Engineer: The target is the protein with UniProt accession B0R6T4: MARFGVDEAGKGPVLGSMFAAAVAGDPAAVPDGVADSKRLSADRRAELDDRVRASMRVGVAEVPVDRIDDPETDMNTLTVAAQADALGRVVADGMAGYVDAGDVNEQRFGRRVANRVAADVAVTAEHGADDEYDLVAAASIVAKVARDAHVDALAAAFDADIGSGYPSDSTTREFLAAYVREHGELPECARASWQTSRDALGAAEQSALDEF

The starting antibody Fv is: VH: EVQLVESGGGLVKPGGSLRLSCAASGFVFSDAWMSWVRQAPGKGLEWVGRIKSKYDNETTDYAAPVQGRFTISRDDSKNTLYLQMNSLKTEDTAVYYCTTEYRDEGYYFDTWGQGTLVTVSS VL: DVQMTQSPSSLSASVGDRVTITCRASQGISSALAWYQQRPGKAPNLLIYDASSLESGVPSRFSGSGSGTDFTLTISTLQPEDFATYYCQQANSFPLTFGQGTKVEIK

Analyst: Every structure and every effect on binding discussed here is a computed prediction, not a measurement.

Engineer: The first step is H:D56S, numbering sequentially along each chain, with H: for heavy, L: for light and no prefix for the target. This CDR-H2 aspartate rests against D74, despite their like charges, and hydrogen-bonds to the M75 backbone. Should I worry about wrecking binding?

Analyst: Yes, binding is predicted to worsen sharply, and no reliable bound arrangement emerges. The aspartate's hydrogen bond and fit may matter more than any repulsion from D74. The starting design remains the current lead.

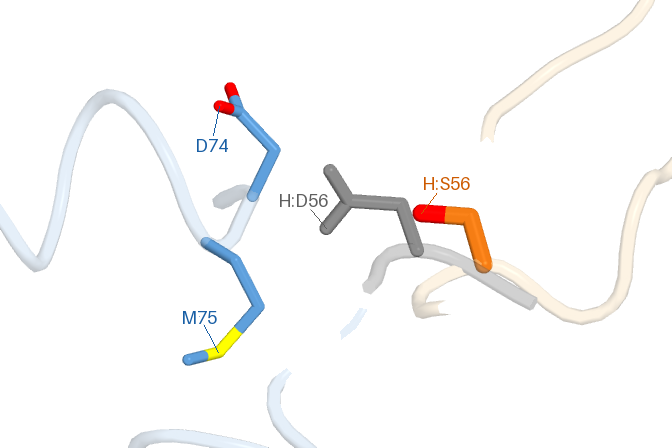
H:D56S beside target D74 and M75, with the old side chain in gray, the new one in orange and target residues in blue. These views use one predicted model apiece and draw its polar contacts as dashes; the text follows the consensus of the predictions, so the two can differ.

Engineer: H:D110 in CDR-H3 lies against R108, on a target helix, and forms a salt bridge with it. Is H:D110T an upgrade?

Analyst: No, a large predicted downgrade that leaves the binder's placement uncertain. Threonine is neutral, so losing the charge pairing with R108 is the likely cause.

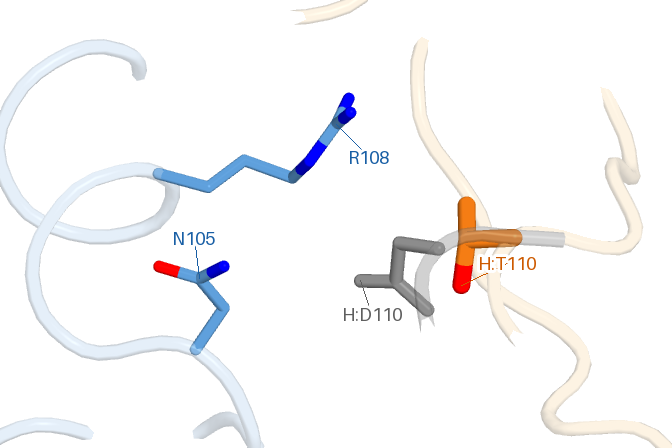
H:D110T with target N105 and R108.

Engineer: H:T100 in CDR-H3 contacts V104 in a target loop. Rate H:T100R for binding.

Analyst: Very harmful, most likely. The complex cannot be modelled with confidence. A long, charged arginine probably fits poorly where a compact threonine meets a nonpolar valine.

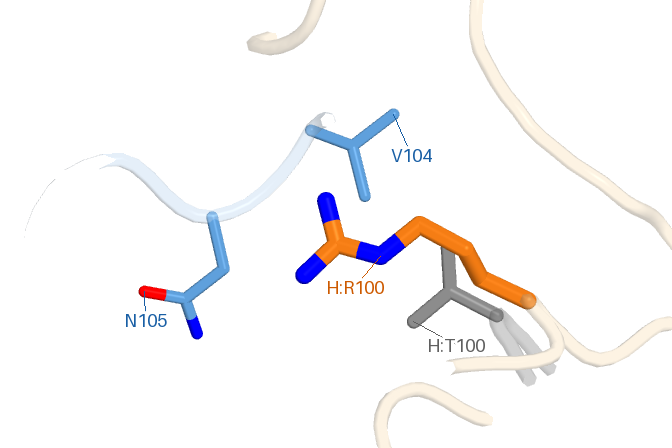
H:T100R with target V104 and N105.

Engineer: H:T111, also in CDR-H3, has no consistent contact with the target. Could H:T111W damage binding?

Analyst: Yes, binding is expected to weaken. The tryptophan only grazes V104 and N105. Elsewhere, H:Y55 gains contact with W194, and H:N57 gains hydrogen bonds to R198 and the W194 backbone, but H:R103 loses its packing against D74, as does H:D110 against R108. The bulky ring may shift CDR-H3 without settling in itself.

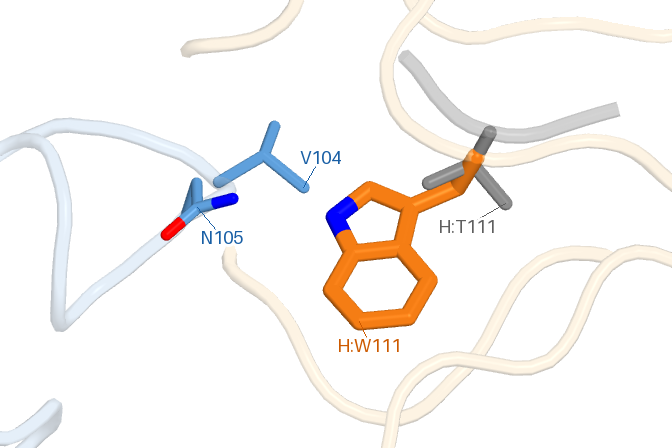
H:T111W with target V104 and N105.

Engineer: H:W33 in CDR-H1 lies against D74. Is H:W33F an improvement?

Analyst: No, the prediction is a severe downgrade, with no dependable binding geometry. Phenylalanine is still aromatic, which suggests that the position needs tryptophan's larger surface or particular shape.

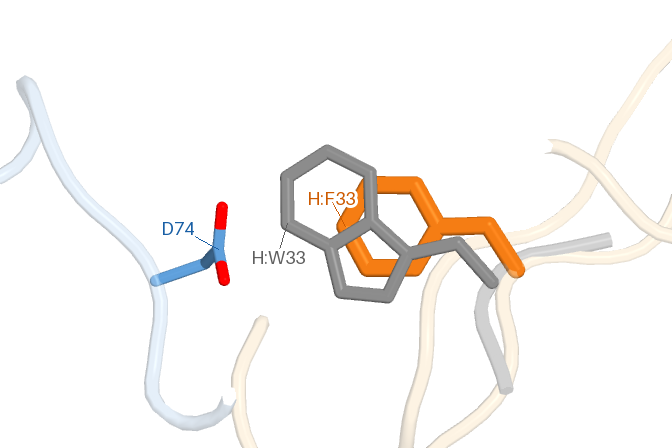
H:W33F with target D74.

Engineer: Back to H:T111, which still lacks a steady partner. How do you rate H:T111Y?

Analyst: Beneficial, by the prediction, and this variant becomes the current lead. The tyrosine sits against V104 and N105 and hydrogen-bonds to N105. It seems to reach a loop that threonine cannot. Since tryptophan does worse here, the benefit probably comes from the slimmer ring and its hydroxyl rather than bulk alone.

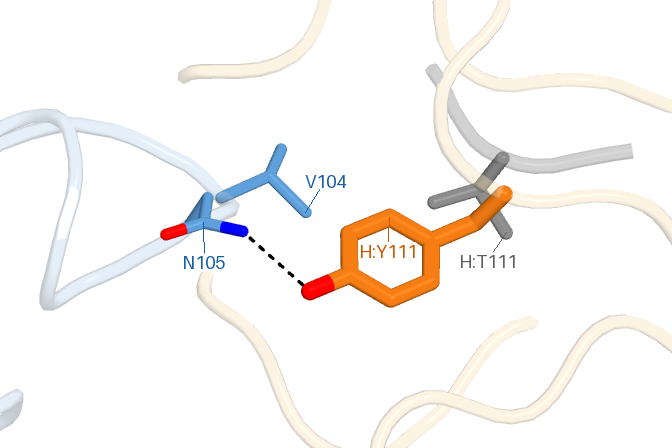
H:T111Y with target V104 and N105.

Engineer: In that lead, H:V28 in CDR-H1 just brushes the target's H127. I'm worried H:V28K might hurt binding. Should I be?

Analyst: No, it is predicted to enhance binding, and it joins H:T111Y in the current lead. The lysine also only brushes H127, so the contacts don't explain the gain.

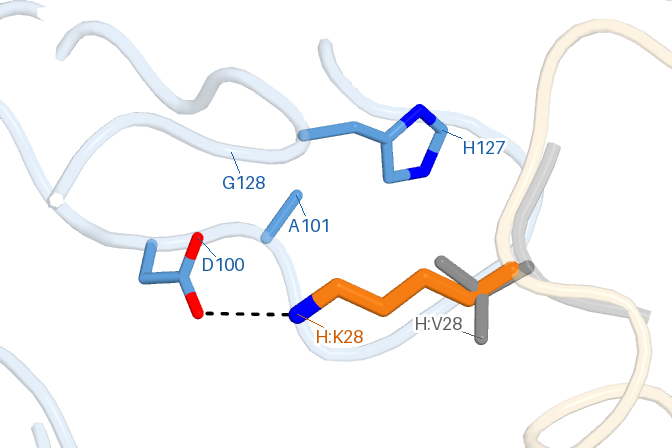
H:V28K with target D100, A101, H127 and G128.

Engineer: H:Y55 in CDR-H2 nestles against K11, G12 and M75. Is H:Y55I an upgrade?

Analyst: No, a major downgrade in predicted binding, with no trustworthy placement on the target. A branched isoleucine probably cannot span those residues the way a long, flat tyrosine does.

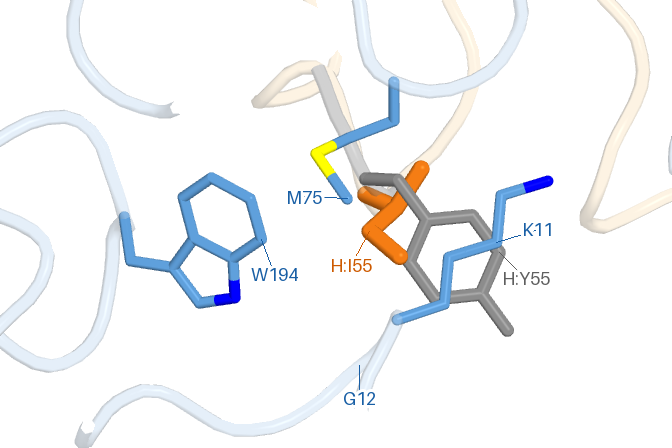
H:Y55I with target K11, G12, M75 and W194.

Engineer: Nearby, H:N57 hydrogen-bonds to the backbone of S193, in a target loop. Rate the mutation H:N57L.

Analyst: Harmful, according to the prediction. Leucine makes contact with S193, Q195 and R198, but its side chain cannot hydrogen-bond. Nonpolar bulk seems a poor trade on this polar patch.

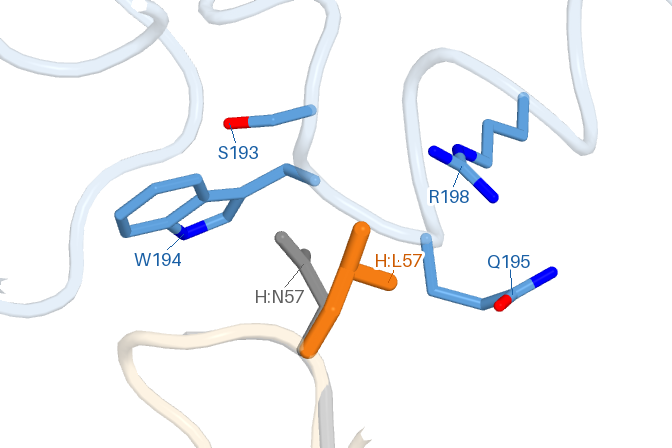
H:N57L with target S193, W194, Q195 and R198.

Engineer: H:N57S replaces the same asparagine, with its bond to S193. Is binding at risk?

Analyst: No, predicted binding stays about the same, and the current lead is kept. Serine preserves the hydrogen bond to the S193 backbone, which may be why it can stand in. Elsewhere, H:Y111 stops packing against N105 and L:S56 loses its hydrogen bond to Q107, with little apparent net cost.

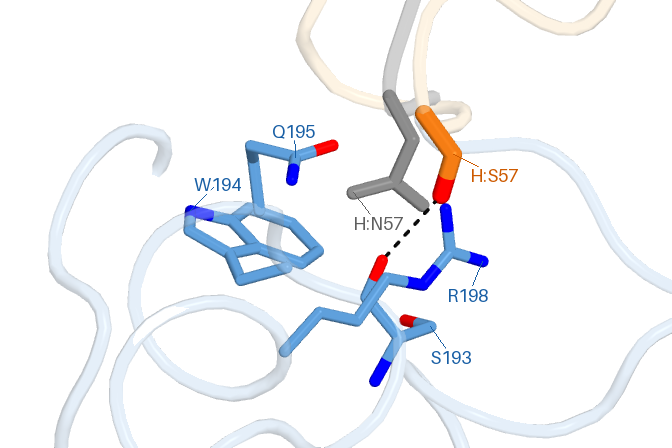
H:N57S with target S193, W194, Q195 and R198.

Engineer: H:N57G removes the side chain at that S193 contact altogether. Is it an upgrade?

Analyst: Yes, a predicted upgrade, and it is carried into the current lead. The glycine backbone hydrogen-bonds to R198 in place of the bond to S193. H:Y55 gains packing against W194 and H:D56 against M75, while H:Y111 loses its packing against N105. Glycine's small size and flexibility may let CDR-H2 settle more closely than asparagine, serine or leucine allows.

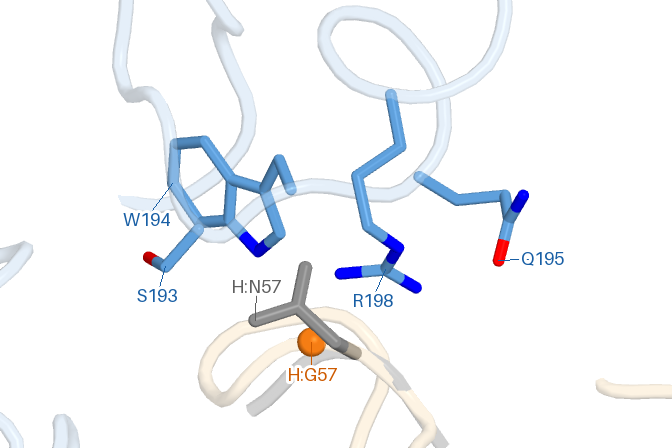
H:N57G with target S193, W194, Q195 and R198.

Engineer: H:Y55 now touches K11, G12, M75 and W194, and its backbone hydrogen-bonds to W194. How does H:Y55V rate?

Analyst: Strongly harmful to predicted binding. Valine still meets M75 and W194, but loses K11, G12 and the backbone bond. H:Y102 picks up hydrogen bonds to R108 and R112 and contact with R112, without making up the loss. As with isoleucine, the missing reach of the tyrosine is the likely problem.

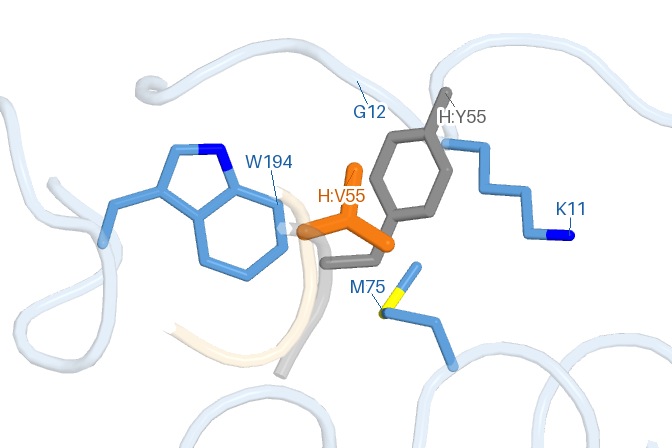
H:Y55V with target K11, G12, M75 and W194.

Engineer: In the current lead, H:Y102 in CDR-H3 rests on R108. Should H:Y102W worry me?

Analyst: No, it seems to leave modelled binding alone, so the tyrosine stays. Tryptophan rests on R108 too. Either aromatic ring can lie against an arginine, and the larger one apparently adds nothing.

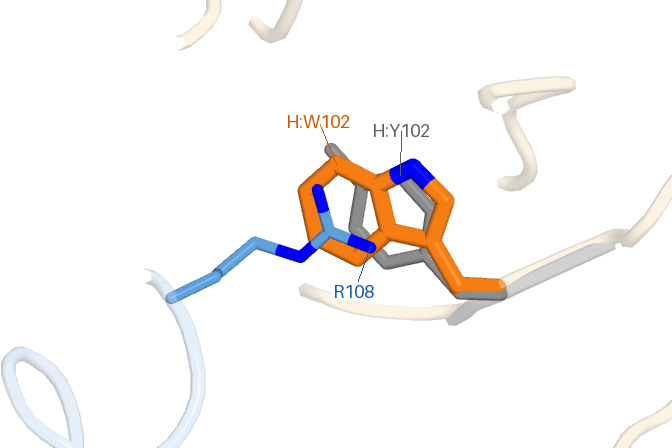
H:Y102W with target R108.

Engineer: H:K54 in CDR-H2 makes only glancing contact with W194. Is H:K54Y an upgrade?

Analyst: No, a slight predicted downgrade. The tyrosine does lie against W194, but H:D56 loses its packing against M75. The new contact may come at the expense of the rest of the loop's fit.

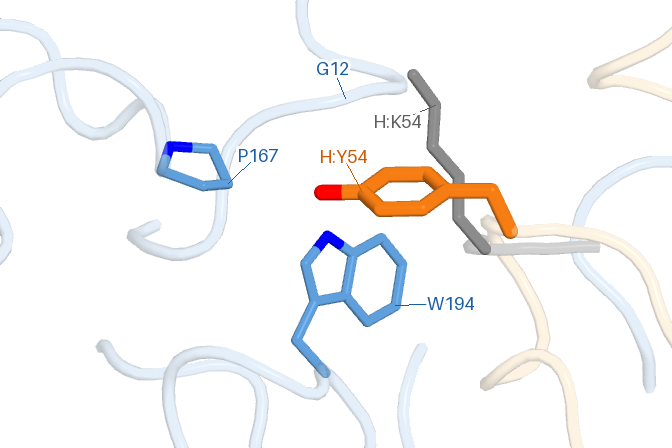
H:K54Y with target G12, P167 and W194.

Engineer: Which variant ranks highest overall?

Analyst: The one carrying H:V28K, H:N57G and H:T111Y. It is predicted to bind far better than the start, and its interface is modelled with confidence.

Its sequence is: VH: EVQLVESGGGLVKPGGSLRLSCAASGFKFSDAWMSWVRQAPGKGLEWVGRIKSKYDGETTDYAAPVQGRFTISRDDSKNTLYLQMNSLKTEDTAVYYCTTEYRDEGYYFDYWGQGTLVTVSS VL: DVQMTQSPSSLSASVGDRVTITCRASQGISSALAWYQQRPGKAPNLLIYDASSLESGVPSRFSGSGSGTDFTLTISTLQPEDFATYYCQQANSFPLTFGQGTKVEIK

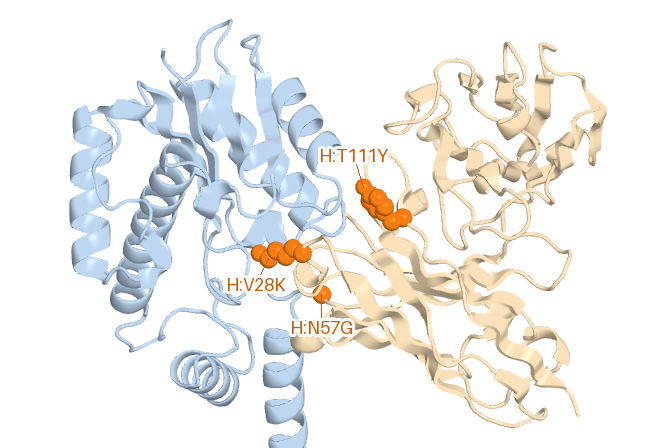
The whole final complex, with the target in pale blue, the binder in pale orange and the side chains that differ from the start as orange spheres.

Engineer: What does this target want from a binder?

Analyst: The predictions favor well-fitted aromatics: tryptophan at H:33 against D74, tyrosine at H:55 across K11, G12, M75 and W194, and tyrosine at H:111 beside V104 and N105. H:102 accepts tyrosine or tryptophan.

They also favor acidic residues facing the target's basic ones. H:D110 and L:E55 pair with R108, H:D104 with R112 and H:D31 with K11, though only H:D110 is probed by a mutation. CDR-H2 does best with aspartate at H:56, even beside D74, and glycine at H:57. Lysine is preferred to valine at H:28, for unclear reasons.

The predictions argue against shrinking H:W33, putting branched aliphatic residues at H:55 or H:57, and swapping H:D56 or H:D110 for small neutral residues. They also disfavor arginine in place of the compact H:T100, tryptophan at H:111 and, mildly, tyrosine at H:54.